Q: The target is ribosomal RNA large subunit methyltransferase H: MRLEVISISNKLTKWEDETLRFYLKQISSFANITIQNIKPAQGRNLSIREVQTNEEKNISKRIKPDSLIISFDRKGKQLDSLQFADLTQKFLSSGRSCSLIIGGSYGLSESFLAKSDHVISFSALTFPHKLFKILLIEQLYRSITIIQNKSYHK

The starting nanobody is: QVQLQESGGGLVQAGGSLRLSCAASGTGSTIILMGWYRQAPGKERELVAGITILGTPYYADSVKGRFTISRDNAKNTVYLQMNSLKPEDTAVYYCAVVAVSRSNPYESYDYWGQGTQVTVSS

Predicted structure:
Amino acid sequence: MRLEVISISNKLTKWEDETLRFYLKQISSFANITIQNIKPAQGRNLSIREVQTNEEKNISKRIKPDSLIISFDRKGKQLDSLQFADLTQKFLSSGRSCSLIIGGSYGLSESFLAKSDHVISFSALTFPHKLFKILLIEQLYRSITIIQNKSYHK
Amino acid sequence: QVQLQESGGGLVQAGGSLRLSCAASGTGSTIILMGWYRQAPGKERELVAGITILGTPYYADSVKGRFTISRDNAKNTVYLQMNSLKPEDTAVYYCAVVAVSRSNPYESYDYWGQGTQVTVSS
Repeated sequence: MRLEVISISNKLTKWEDETLRFYLKQISSFANITIQNIKPAQGRNLSIREVQTNEEKNISKRIKPDSLIISFDRKGKQLDSLQFADLTQKFLSSGRSCSLIIGGSYGLSESFLAKSDHVISFSALTFPHKLFKILLIEQLYRSITIIQNKSYHK
Repeated sequence: QVQLQESGGGLVQAGGSLRLSCAASGTGSTIILMGWYRQAPGKERELVAGITILGTPYYADSVKGRFTISRDNAKNTVYLQMNSLKPEDTAVYYCAVVAVSRSNPYESYDYWGQGTQVTVSS
């Protein structure tokens, strides 16, 4: 099972990166996860559409053919931990590669979201964009513990 | 600016327990990550435990099963319950948080407490 996280983000601080690495270590025996970071397309004269177009072009280059495309965006369906664990179990059991997409600060365009197999929102709260991958990896770890050992959720 | 107030350190016998707390106050910046580092004399500062705003804790291998981290998001306070303490747990314990800039979603800042001494006698 291969999960590819494709994220538009700046560099994490040292301790943010240590946090991400701790969660990844917990998952590594269960799933093969790769993380690809793409710098935000920011400039002084770029419109929102130009930023989104540039970022989505770079994301699309990295999506493997025939992979499930799972986009994380504010417009997505909000799932609780059990619902996300159920969905994660379906991804892990499908035999297909999954591309987990986190867009930049302006989000993903409606045309990109329409191509996604799932569009998910973690929370109604606005999170700092570079930290979304940490929170995604945390939620994947939680989902695995639900699947394997329900007592962890207590 | 985020300000951190640590408490709960002290001297304790091996096998004993202590509970550290750290209250974060400031401008209302979102605090995404909270945790504890420690530094023993002559050693590098090391991560002990951390917990995100979503609440899944993580621990250094040396403290798993003995230490429990928790946070109260309403109070912006993180706690470290330290049980079965050993002399090698002797260190200055530092509260650390990551707070996010409200004006720039690409910025976050690390804030550190002053440190609280924990001494475990044999």

Where do they meet?

A: On a largely helical patch. The binder's CDR1 touches target W15, T19, P128 and L131, CDR2 lies against target F22, Y23, L135 and E138, and CDR3 reaches target T13, E16 and K130. Numbering is sequential along each chain. All structures and outcomes here are computed predictions, not measurements.

Q: Does L54I+Y58G strengthen binding?

A: No, predicted binding gets weaker. Binder L54 originally rests on target L135, E138 and Q139, while binder Y58 covers target T19, F22 and Y23. The variant cannot be placed reliably. Losing the ring is a plausible cause, but the swaps cannot be separated.

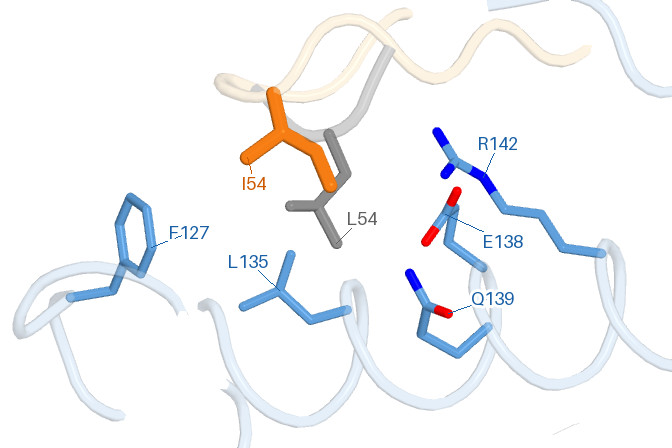
L54I, with the old side chain gray, the new one orange, and target residues including L135, E138 and Q139 blue. These views use one predicted model apiece and draw its polar contacts as dashes; the text follows the consensus of the predictions, so the two can differ.

Q: Does T56L+Y58F reduce affinity?

A: No, predicted affinity stays about the same, and the starting design stands. Binder L56 still touches target Y23 and E138 but lacks threonine's hydrogen bonds to them and to R142. Binder F58 keeps contact with target T19 and F22, losing Y23 and the hydrogen bond to T19.

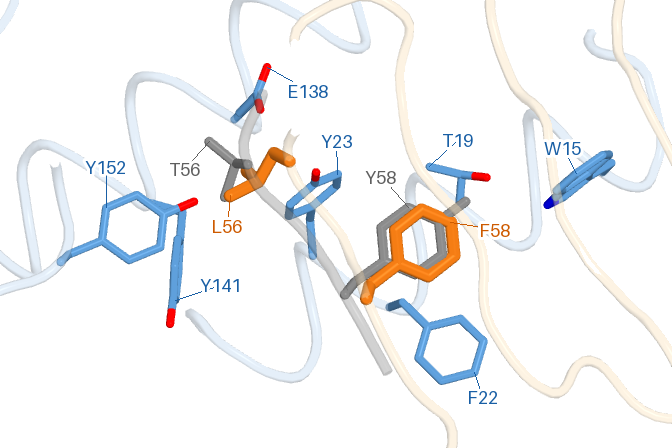
T56L+Y58F beside target T19, F22, Y23 and E138.

Q: So if I introduce Y58F+P105E, does binding go down?

A: No, it is predicted to go up, making this the best design so far. Binder F58 covers target T19, F22 and Y23 without the hydroxyl, suggesting the ring suffices. Binder residue 105 only grazes target P128, H129 and K130 before and after. Neither swap can take sole credit.

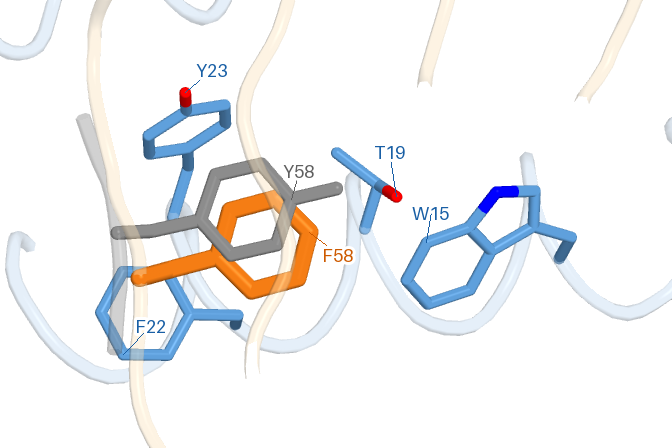
Y58F beside target T19, F22 and Y23.

Q: Does adding I51L+T52Y strengthen binding?

A: No, modelled binding gets far weaker, with no dependable placement. Binder I51 has no lasting target contact, but T52 sits against target Y23 and hydrogen-bonds to E138. Tyrosine may be too large there, though the neighboring swap could also disturb the loop.

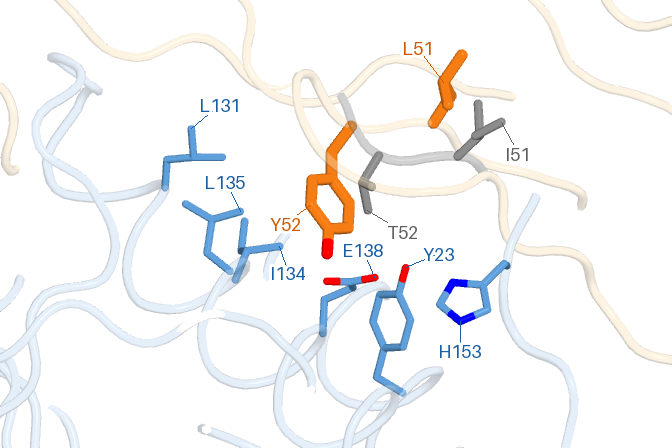
I51L+T52Y near target Y23, L135 and E138.

Q: Does I32W+L33E reduce affinity?

A: Yes, predicted affinity falls sharply, and the binder's position becomes uncertain. Beforehand, binder I32 touches target L131, and binder L33 touches target W15, E16 and T19. Tryptophan may crowd the site, and glutamate may be repelled by target E16.

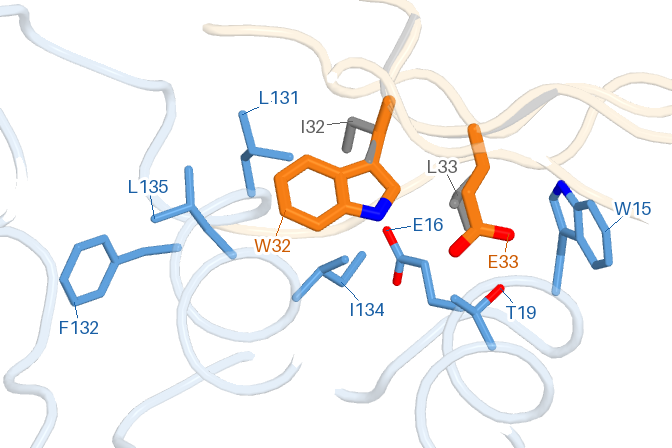
I32W+L33E overlaid on the earlier design's pose, near target W15, E16 and L131.

Q: If I introduce P57H+Y106T, does binding go down?

A: No, it holds about steady in the prediction, and neither swap is kept. Binder H57 brushes target Y23, where proline has no regular contact. Binder T106 gives up tyrosine's contacts with target S105 and H129, but adds a side-chain hydrogen bond to target N10 alongside the backbone one.

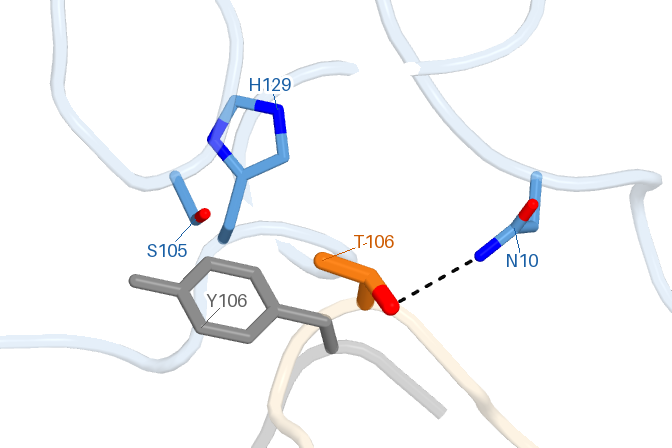
Y106T near target N10, S105 and H129.

Q: Does F58I+Y106H strengthen binding?

A: No, computed binding stays about the same, so both are set aside. Binder I58 covers target T19, F22 and Y23 as phenylalanine does, suggesting an aliphatic group can serve. Binder H106 still meets target N10, S105 and H129, minus the hydrogen bond to S105.

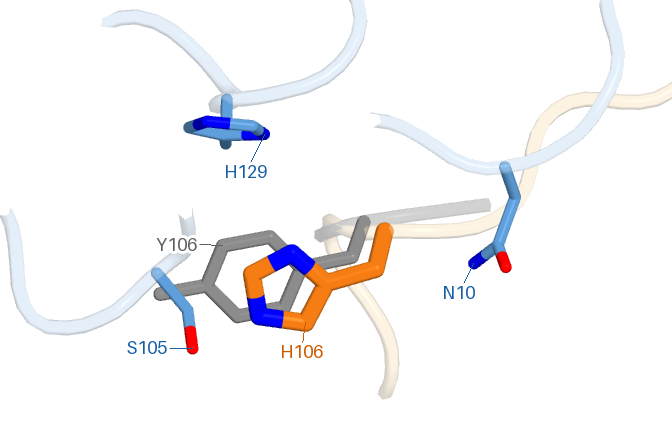
Y106H near target N10, S105 and H129.

Q: Does Y106D reduce affinity?

A: No, it raises predicted affinity and is carried forward. Binder D106 keeps the backbone hydrogen bond to target N10 while shedding tyrosine's packing against target S105 and H129. The ring appears dispensable, though the contacts do not explain the gain.

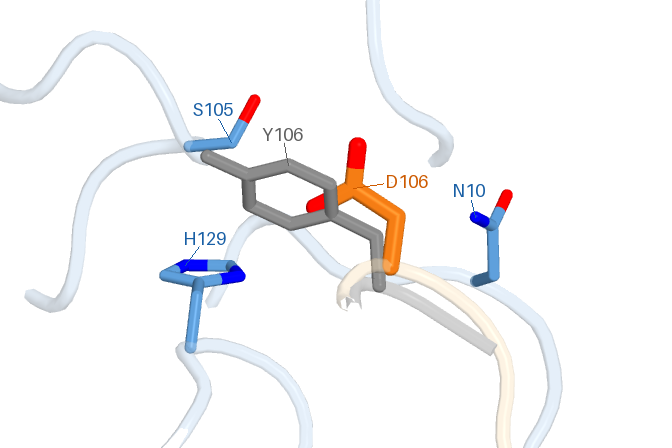
Y106D near target N10, S105 and H129.

Q: So if I add R102S+E107D, does binding go down?

A: Yes, it is expected to drop. Binder residue 102 has no consistent target contact either way. Binder D107 still hydrogen-bonds to target N10 but no longer packs against it, perhaps because it is shorter. CDR2 also loses backbone hydrogen bonds to target Y23, E138 and R142.

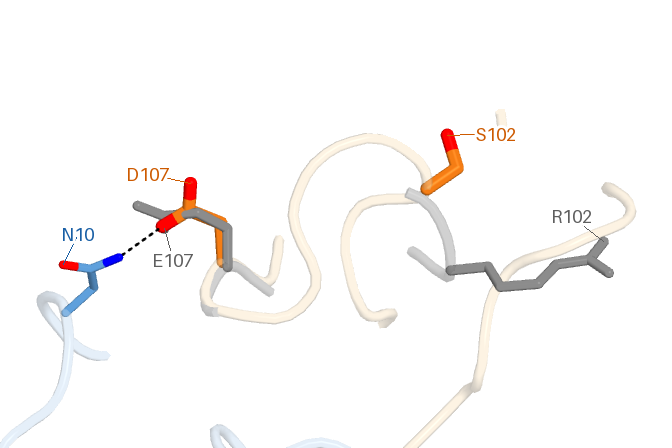
R102S+E107D with target N10.

Q: Does I32Y strengthen binding?

A: No, predicted binding weakens. Tyrosine extends the binder's contact from target L131 to F127 and L135, but CDR3 loses its contact with target P128 and its hydrogen bonds to N10. The larger ring may fit at that loop's expense.

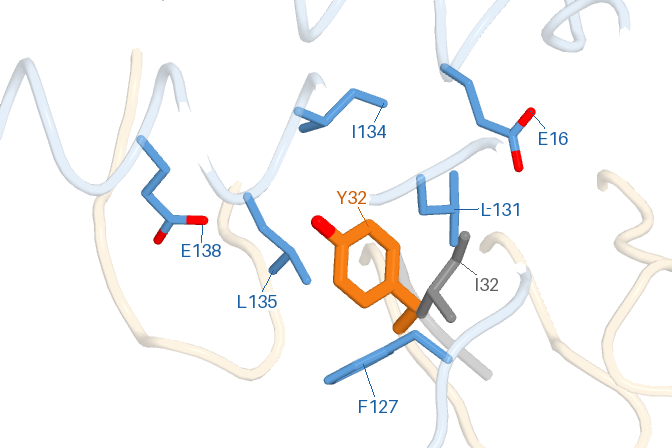
I32Y beside target F127, L131 and L135.

Q: Does L54F+F58Y reduce affinity?

A: Yes, it reduces modelled affinity. Binder F54 adds target L131 to leucine's contacts with F127, L135 and E138, but loses the backbone hydrogen bond to target R142. Binder Y58 hydrogen-bonds to target W15 and T19 while leaving Y23. The new contacts apparently fail to offset the losses.

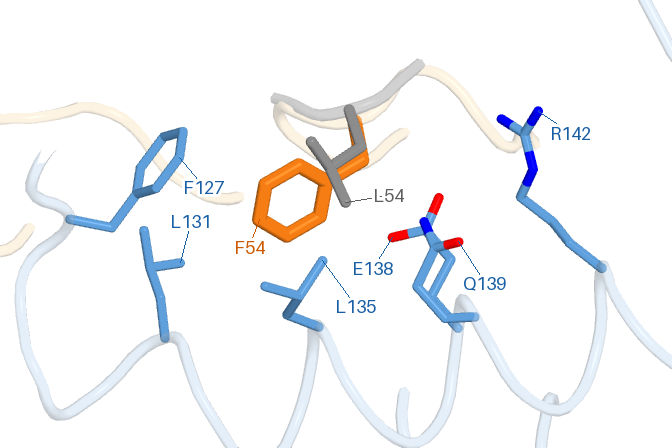
L54F among target F127, L131, L135 and R142.

Q: If I introduce D110Y, does binding go down?

A: Yes, predicted binding drops steeply. Binder Y110 keeps the hydrogen bond to target T13 and leans on target W15, but loses aspartate's bond to the W15 backbone. Hydrogen bonds from binder T56 to target R142 and binder E107 to target N10 also disappear, so the bulky ring may shift the interface.

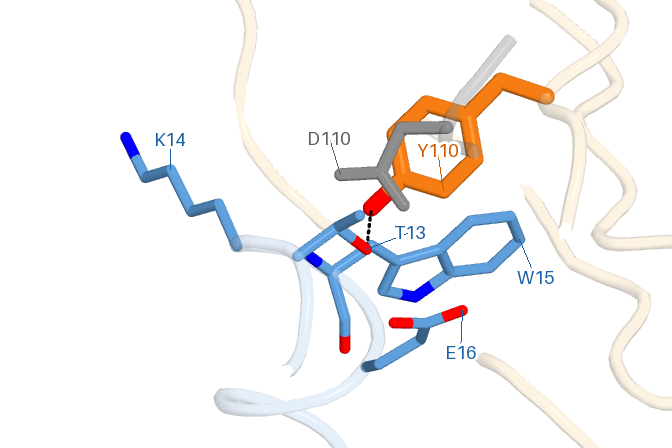
D110Y beside target T13, K14, W15 and E16.

Q: Does F58H+V98L strengthen binding?

A: No, computed binding gets weaker. The more polar binder H58 keeps target T19 and F22 but loses Y23. Binder L98 stays on target E16 but trades W15 for T13, possibly for lack of room. Either change could be responsible.

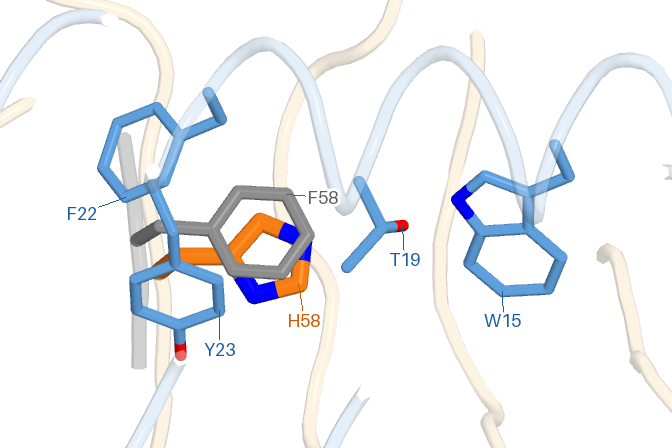
F58H beside target T19, F22 and Y23.

Q: Does Y59R+V98A reduce affinity?

A: No, predicted affinity rises, and both join the best design so far. Binder residue 59 only skims target F22 in either form, and binder A98 retains valine's contacts with target W15 and E16. A smaller side chain may sit more comfortably there, but the contacts give no clear explanation.

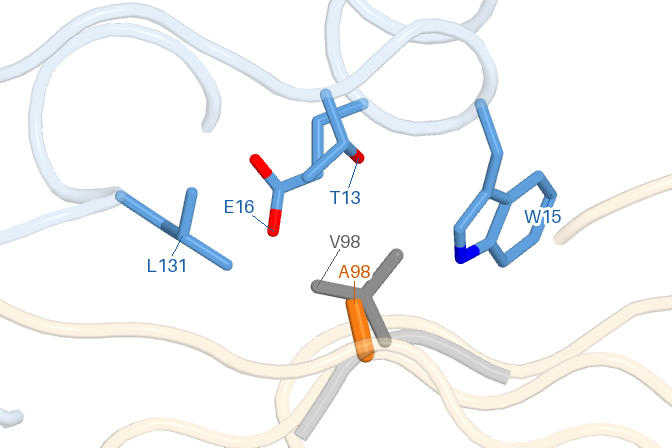
V98A beside target W15 and E16.

Q: So if I add R102D+D106S, does binding go down?

A: No, it is predicted to go up, and both are kept. Binder D102 lightly touches target P128, where arginine has no stable contact. Binder S106 keeps the backbone hydrogen bond to target N10 but loses one that D106 makes to target S105 in the preceding design. Binder I32 gains target L135, which might help, though neither swap is isolated.

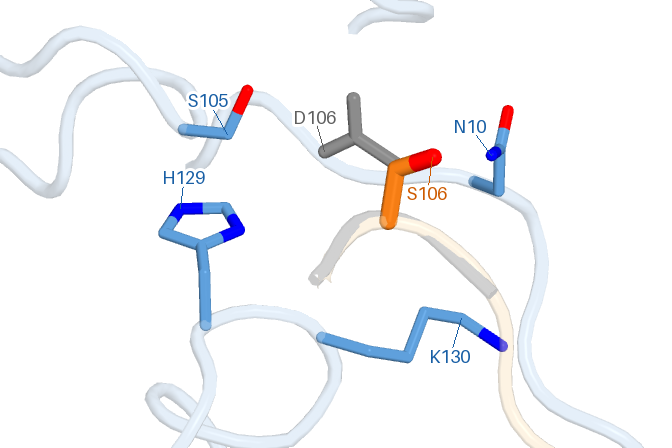
D106S near target N10, S105, H129 and K130.

Q: Which design comes out best overall?

A: The one carrying Y58F+Y59R+V98A+R102D+P105E+Y106S, predicted to bind far better than the start: QVQLQESGGGLVQAGGSLRLSCAASGTGSTIILMGWYRQAPGKERELVAGITILGTPFRADSVKGRFTISRDNAKNTVYLQMNSLKPEDTAVYYCAVAAVSDSNESESYDYWGQGTQVTVSS

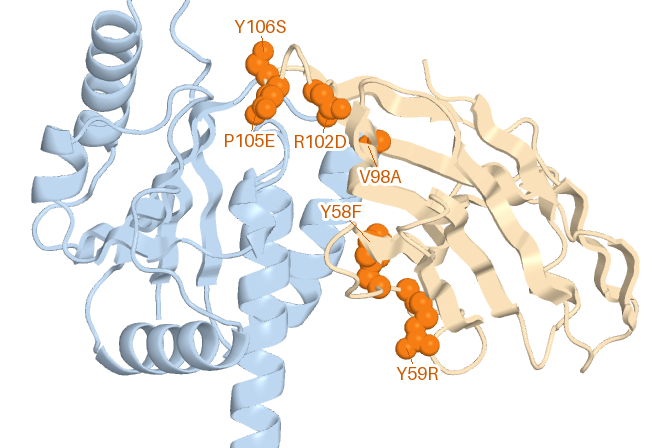
The final complex, with the target pale blue, the binder pale orange and side chains that differ from the start as orange spheres.

Q: What does this target want from a binder?

A: The predictions favor moderately sized hydrophobic side chains flanked by hydrogen bonds. Binder I32, I53 and L54 cover the patch around target F127 and L135, while binder L33, Y37, L47 and a small A98 surround target W15. Binder position 58 suits a nonpolar group spanning target T19, F22 and Y23.

Among polar contacts, they favor binder T52 and T56 bonding to target E138, binder S108 to target E16 and K130, and binder D110 to target T13. Target N10 is held by binder E107 and the backbone of residue 106, where a small polar side chain does well.

They disfavor tyrosine at binder 32 or 110, even when it adds packing. Less certainly, because the swaps come paired, they discourage aromatics at 52 or 54, an acid at 33, glycine or histidine at 58, leucine at 98 and a shorter side chain at 107.